User: The target is a DUF1801 domain-containing protein from Flavobacteriaceae: MVNHQSKIYEQLLKISDEQKQQDCFTLLDLMAEITGEEPKLWHGQMIGFGSYSYKYNSGREGEWFLTGFCPRKNNLVIYIVAGFKAYDEILADFGVYKTGSSCLYINALKDIKMDKLKLLIEKSVQHMRTKYNIKV
The starting design is a 93-residue minibinder: NRILEFLEEHLEELENESDDGIEQPVNMIAIIVFVYVDIYLENEDDEEQQAFIQEKMSELEALFEELKTAKGDKRAAIIKEIKEELREIYAAQ

Here is the predicted structure of the unmutated complex.
Amino acid sequence: MVNHQSKIYEQLLKISDEQKQQDCFTLLDLMAEITGEEPKLWHGQMIGFGSYSYKYNSGREGEWFLTGFCPRKNNLVIYIVAGFKAYDEILADFGVYKTGSSCLYINALKDIKMDKLKLLIEKSVQHMRTKYNIKV
Amino acid sequence: NRILEFLEEHLEELENESDDGIEQPVNMIAIIVFVYVDIYLENEDDEEQQAFIQEKMSELEALFEELKTAKGDKRAAIIKEIKEELREIYAAQ
Repeated sequence: MVNHQSKIYEQLLKISDEQKQQDCFTLLDLMAEITGEEPKLWHGQMIGFGSYSYKYNSGREGEWFLTGFCPRKNNLVIYIVAGFKAYDEILADFGVYKTGSSCLYINALKDIKMDKLKLLIEKSVQHMRTKYNIKV
Repeated sequence: NRILEFLEEHLEELENESDDGIEQPVNMIAIIVFVYVDIYLENEDDEEQQAFIQEKMSELEALFEELKTAKGDKRAAIIKEIKEELREIYAAQ
């Protein structure tokens, strides 16, 4: 039986682009440091840290991660689960990136400001923990 | 199609969410949708289908952004359009 960390390391080591592989290990260490959580593999693809429980008005429940990332064929996706609405100043002069609803798309960590990335992740994780009343 | 059903079930839950509480579920669902659509795109060998899926992904990003502040009939219409876009992606096989 393969645990999450072993499976995650195995998947990351298969990344042929050395810079992308190193960036993924950097993200792994950074997000573990920020959250104090071990990484888990979500839906076989996403490397997520921590969790919160949600409940739809219908009563349907589930869990989702607090933050995470996913290496893609042509980029890296960093999950800022709280969204980007409150973080315009952090994203000013952030580097080369694109945003979706909760997805931060970059080509490589060298293209952005790592101190701002750390702050962005920290604020998103703190927002989610406060909103869902999660104790660390 | 189990993936499409999974995505549509989550999207349908949004119709019943409060106006003040919808943004976070939308953020979560968008992450799930784009992960699965991108997996599908990466497994598609046909260049014309790749371009089609990429165009749909761009349209989906705009729809999810609008959905965060959508209310009432507008919310339902956006959800319906997102589901139609997803069905087109998965039906293009």
How does it sit?

Reply: All structures and binding effects here are predicted, not measured. Binder helix 2 lays M28, I31 and I32 against target W64, and V35 against target M46. Helix 1 and the following loop meet target Y56, N57, S58 and R60, while helix 3 reaches target S101.

User: Call the best design so far the baseline. Would the variant with binder edits N16F, Y36D, D38A and E42M bind less well?

Reply: Yes, far less well, by prediction. Baseline N16, Y36 and E42 hydrogen-bond to target N57, H43 and K73, respectively. The variant cannot be placed reliably, so its contacts are unknown and no single edit takes the blame.

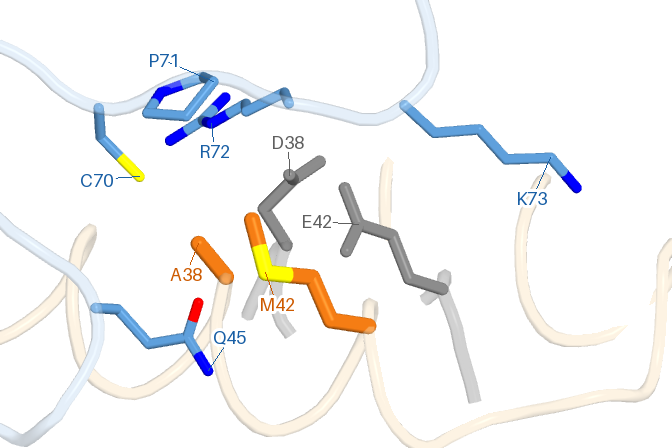
E42M and D38A near target R72 and K73, with old side chains gray, new ones orange and target residues blue. Here and below, any dashes link polar atoms that lie close in one sampled model; a bond that most other predictions lack is treated as absent in the text.

User: Does the Q24D, I31K, E42M, E65R variant enhance binding?

Reply: No, it greatly reduces predicted binding, and no dependable placement emerges. Binder I31 normally nestles against target W64, Y79 and S102. Burying lysine's charge there could be costly, though the other edits may contribute.

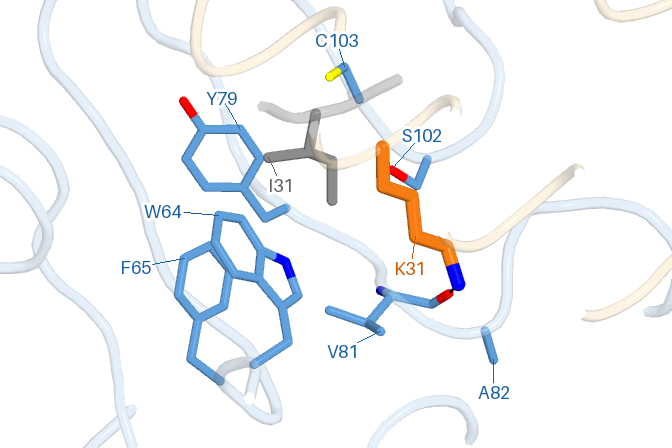
I31K near target W64, Y79 and S102.

User: Is E13T alone likely to strengthen binding?

Reply: No, it is predicted to weaken it greatly. In helix 1, threonine keeps glutamate's contact with target Y56 and R60 but loses the hydrogen bond to S58. The short, branched side chain probably cannot reach that partner.

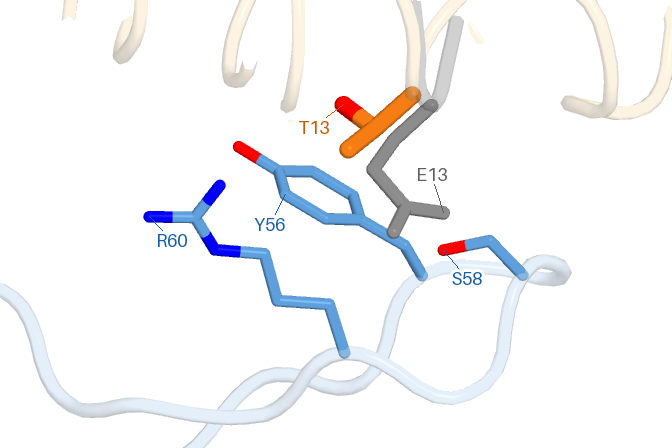
E13T beside target Y56, S58 and R60.

User: With E9W, E13L and V35R, would binding get stronger?

Reply: No, modelled binding weakens instead. W9 gives up a salt bridge to target R60, and L13 cannot hydrogen-bond to target S58. R35 bonds to the backbone of target H43 but brings positive charge near target R72. Any of these could hurt.

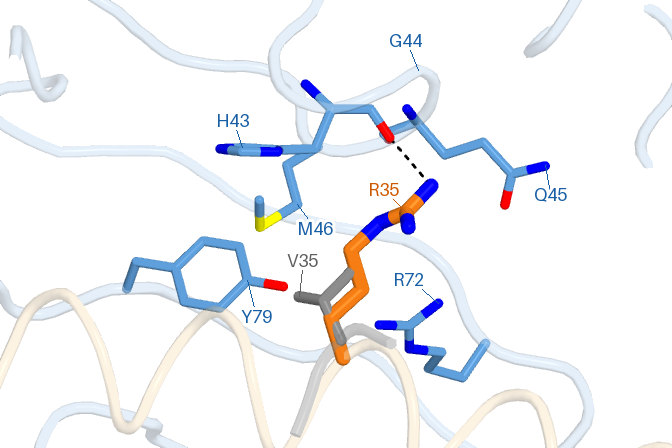
V35R near target H43, M46 and R72.

User: Suppose I29L, I31T, E42Y and E61D are present. Is this a poorer binder?

Reply: Yes, a far poorer one is predicted. The smaller, polar T31 keeps target W64 but loses Y79 and S102, and binder Y42 loses glutamate's hold on target K73. Binder positions 29 and 61 have little contact either way, making them less likely causes.

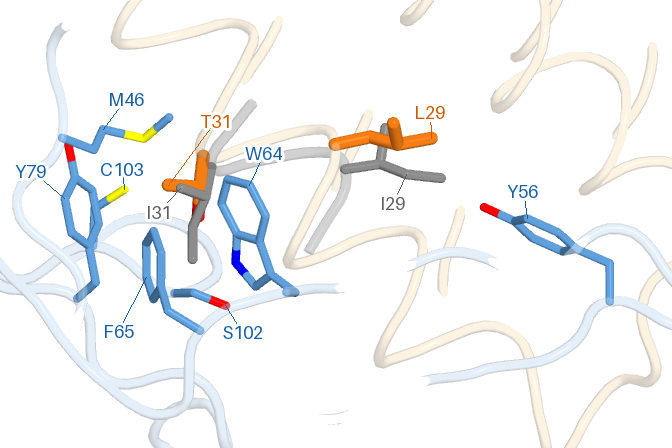
I31T and I29L with target Y56, W64 and Y79.

User: Is F6M likely to hurt the interaction?

Reply: No, it is expected to help, and it joins the baseline. In helix 1, F6 rests against target H43, whereas M6 only grazes it. Binder H10 also loses contact with target Y54 and R60, so the contacts do not explain the gain.

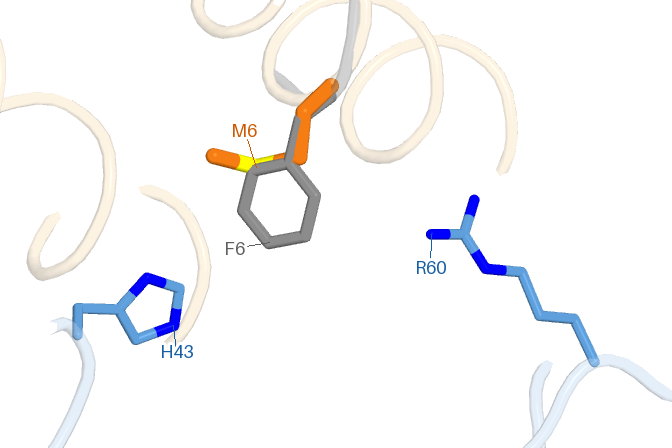
F6M with target H43 and R60.

User: Would the E9D, E13T, E17L variant bind less well than this baseline?

Reply: Yes, computed binding falls sharply. These positions lose, in order, the salt bridge to target R60 and hydrogen bonds to target S58 and the N57 backbone. T13 bonds to target Y56 instead, but its earlier result alone makes it a suspect.

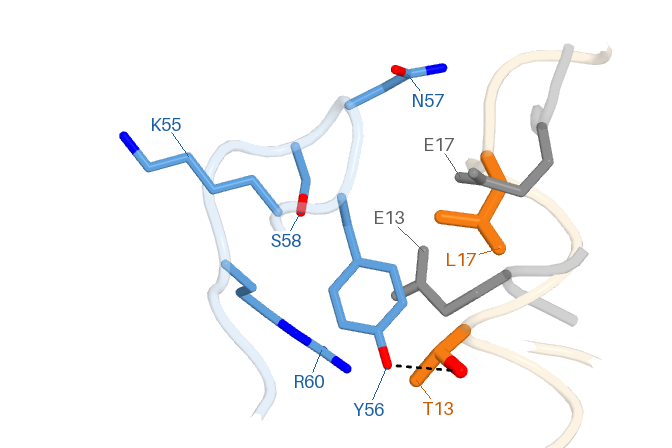
E13T and E17L near target Y56, N57 and S58.

User: Does combining E17A, E61N and E65Q enhance binding?

Reply: No, it reduces predicted binding. Alanine in the binder loop loses the packing against target Y56 and the bond to N57's backbone, a plausible cause. In helix 3, N61 and Q65 both bond to target S101, though contact with target G100 goes.

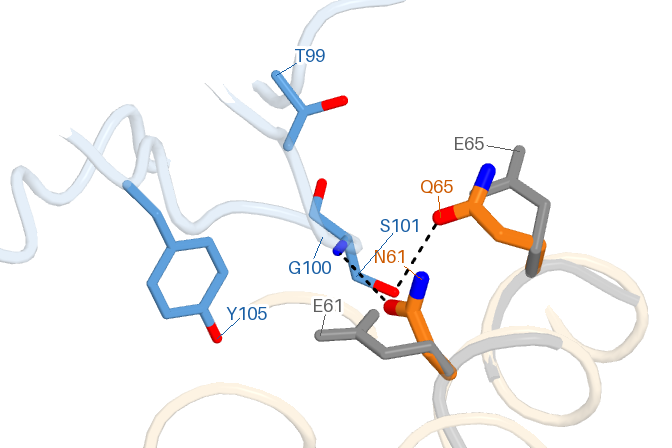
E61N and E65Q near target G100 and S101.

User: Are Q24R, D38H and K68E likely to strengthen binding?

Reply: No, the prediction is neutral. R24 preserves glutamine's bond to the backbone of target V81 and adds contact with target Y52. H38 settles against target R72, while position 68 still only brushes target S101. The extra packing brings no net benefit.

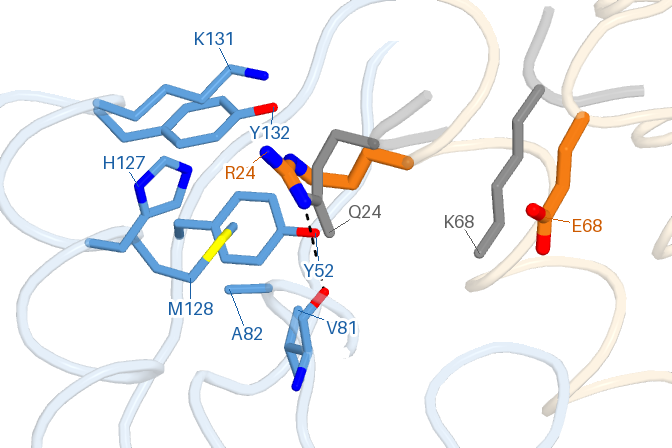
Q24R and K68E with target Y52, V81 and M128.

User: If the binder carried R2I, P25H and D38E, would binding get stronger?

Reply: Yes, it is predicted to, and all three enter the baseline. In helix 2, H25 lies against target Y54 and Y56, where proline hardly reaches. E38, one carbon longer than aspartate, forms a salt bridge with target R72. Either could explain the gain; binder position 2 has no lasting contact before or after.

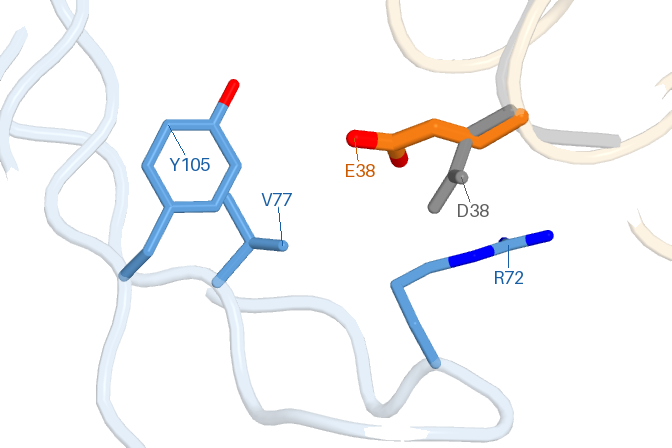
D38E near target R72, V77 and Y105.

User: Suppose E9D is present alone. Does the binder become poorer?

Reply: No, it is modelled as about equally good, so the baseline stays. The shorter aspartate loses the salt bridge to target R60, while binder H10 gains a hydrogen bond there. That bridge appears dispensable.

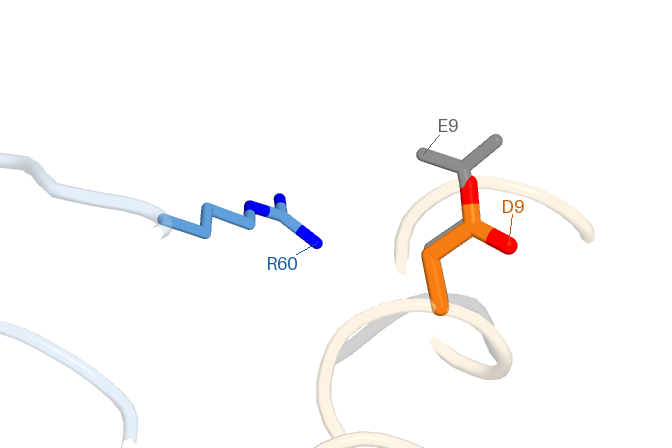
E9D beside target R60.

User: Is S18P likely to hurt the interaction?

Reply: No, the predicted interaction stays about the same. Proline in the binder loop leans on target N57, which serine only skims, but the closer fit earns no place in the baseline.

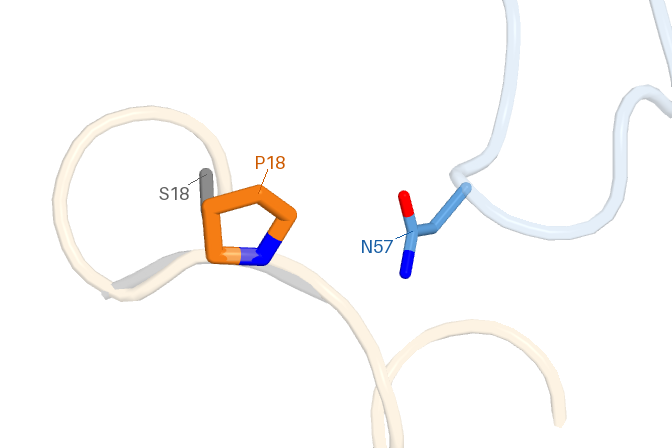
S18P beside target N57.

User: Would the E13N, Y36E, E38S variant bind less well?

Reply: No, about as well, by prediction. Unlike threonine or leucine, N13 keeps the hydrogen bond to target S58, suggesting that this bond matters more than charge. E36 loses tyrosine's bond to target H43, and S38 loses the bridge to target R72, without net cost.

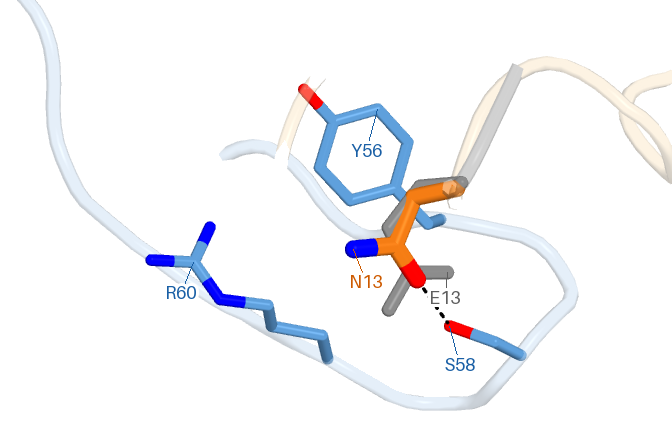
E13N beside target Y56, S58 and R60.

User: Does E17I enhance binding?

Reply: No, it reduces computed binding. Isoleucine trades the hydrogen bond to target N57's backbone for packing against Y56. Binder E9 and H10 also lose their links to target R60 and Y56, so glutamate may help position this whole stretch.

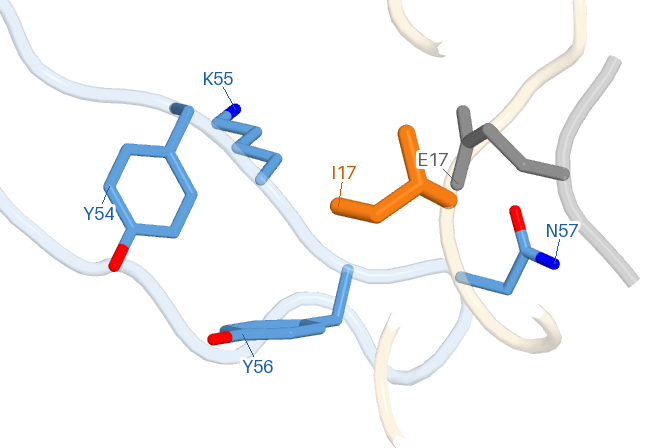
E17I near target Y56 and N57.

User: Is E61N alone likely to strengthen binding?

Reply: No, it is expected to be neutral. Asparagine retains contact with target G100 and the bond to S101's backbone, losing the one to its side chain. This points toward E17A or E65Q in the earlier combination, although the baseline differs.

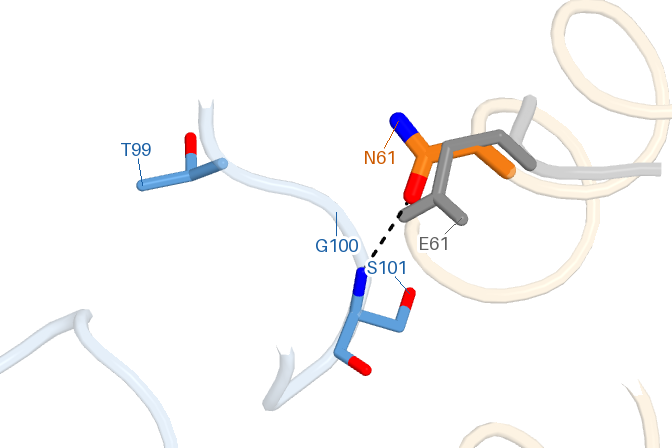
E61N beside target G100 and S101.

User: With E9G, M28F and E61Y, would binding get stronger?

Reply: No, modelled binding stays about level. F28 keeps methionine's contacts with target Y54 and W64 and adds Y56. Binder Y61 bonds to target Y105 instead of S101, and G9 drops the bridge to target R60. These effects may be small or may cancel.

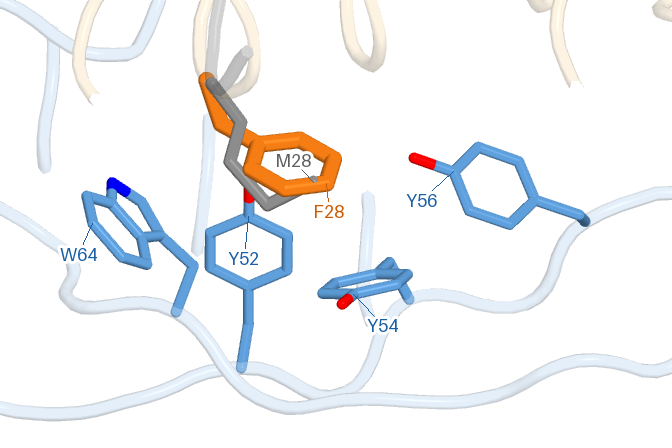
M28F among target Y54, Y56 and W64.

User: Suppose N1S, Q24L, V35Y and E44Q are present. Is this a poorer binder?

Reply: No, a better one is predicted, and all four are kept. Where valine touches only target M46, Y35 also covers target H43, Q45 and C70 and hydrogen-bonds to the H43 and Q45 backbones. L24 stays against target M128 and K131 but loses V81 and Y132. Binder positions 1 and 44 make no stable contact. Tyrosine's broad ring and hydroxyl plausibly drive the gain, but no variant isolates it.

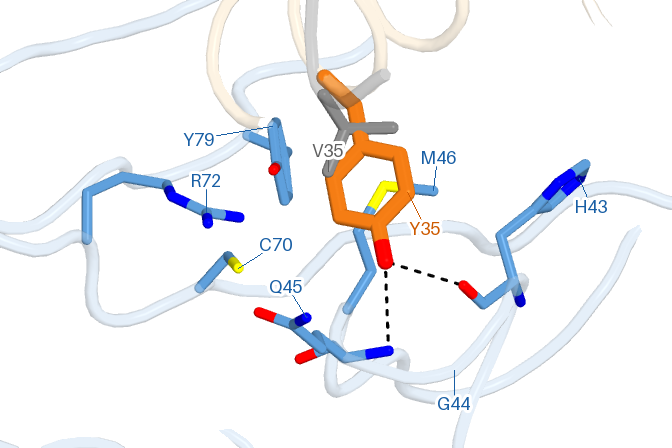
V35Y among target H43, Q45, M46 and C70.

User: Which design is best overall?

Reply: The one carrying N1S, R2I, F6M, Q24L, P25H, V35Y, D38E and E44Q. It is predicted to bind far better than the start, with a confidently modelled interface.
Its sequence is: SIILEMLEEHLEELENESDDGIELHVNMIAIIVFYYVEIYLENQDDEEQQAFIQEKMSELEALFEELKTAKGDKRAAIIKEIKEELREIYAAQ

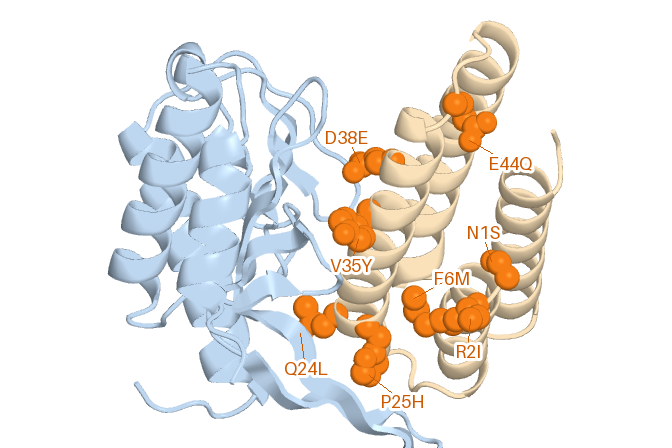
The final complex, with the target pale blue, the binder pale orange and side chains that differ from the start as orange spheres.

User: What does this target want from a binder?

Reply: The predictions favor a hydrophobic center on binder helix 2, with M28, I31 and I32 against target W64. Around it, they favor histidine at binder position 25 against target Y54 and Y56, and tyrosine at 35 against target H43 and M46, though both gains come in combinations. Methionine beats phenylalanine at binder position 6, for unclear reasons.

They also favor precise hydrogen bonds to the target's loop: glutamate or asparagine at binder position 13 for S58, and glutamate at 17 for N57's backbone. Binder positions 9, 18, 24, 38 and 61 tolerate some change. The predictions argue against threonine at 13 and nonpolar side chains at 17 and, less certainly, against polar or charged ones at 31, arginine at 35 and replacing the glutamate at 42.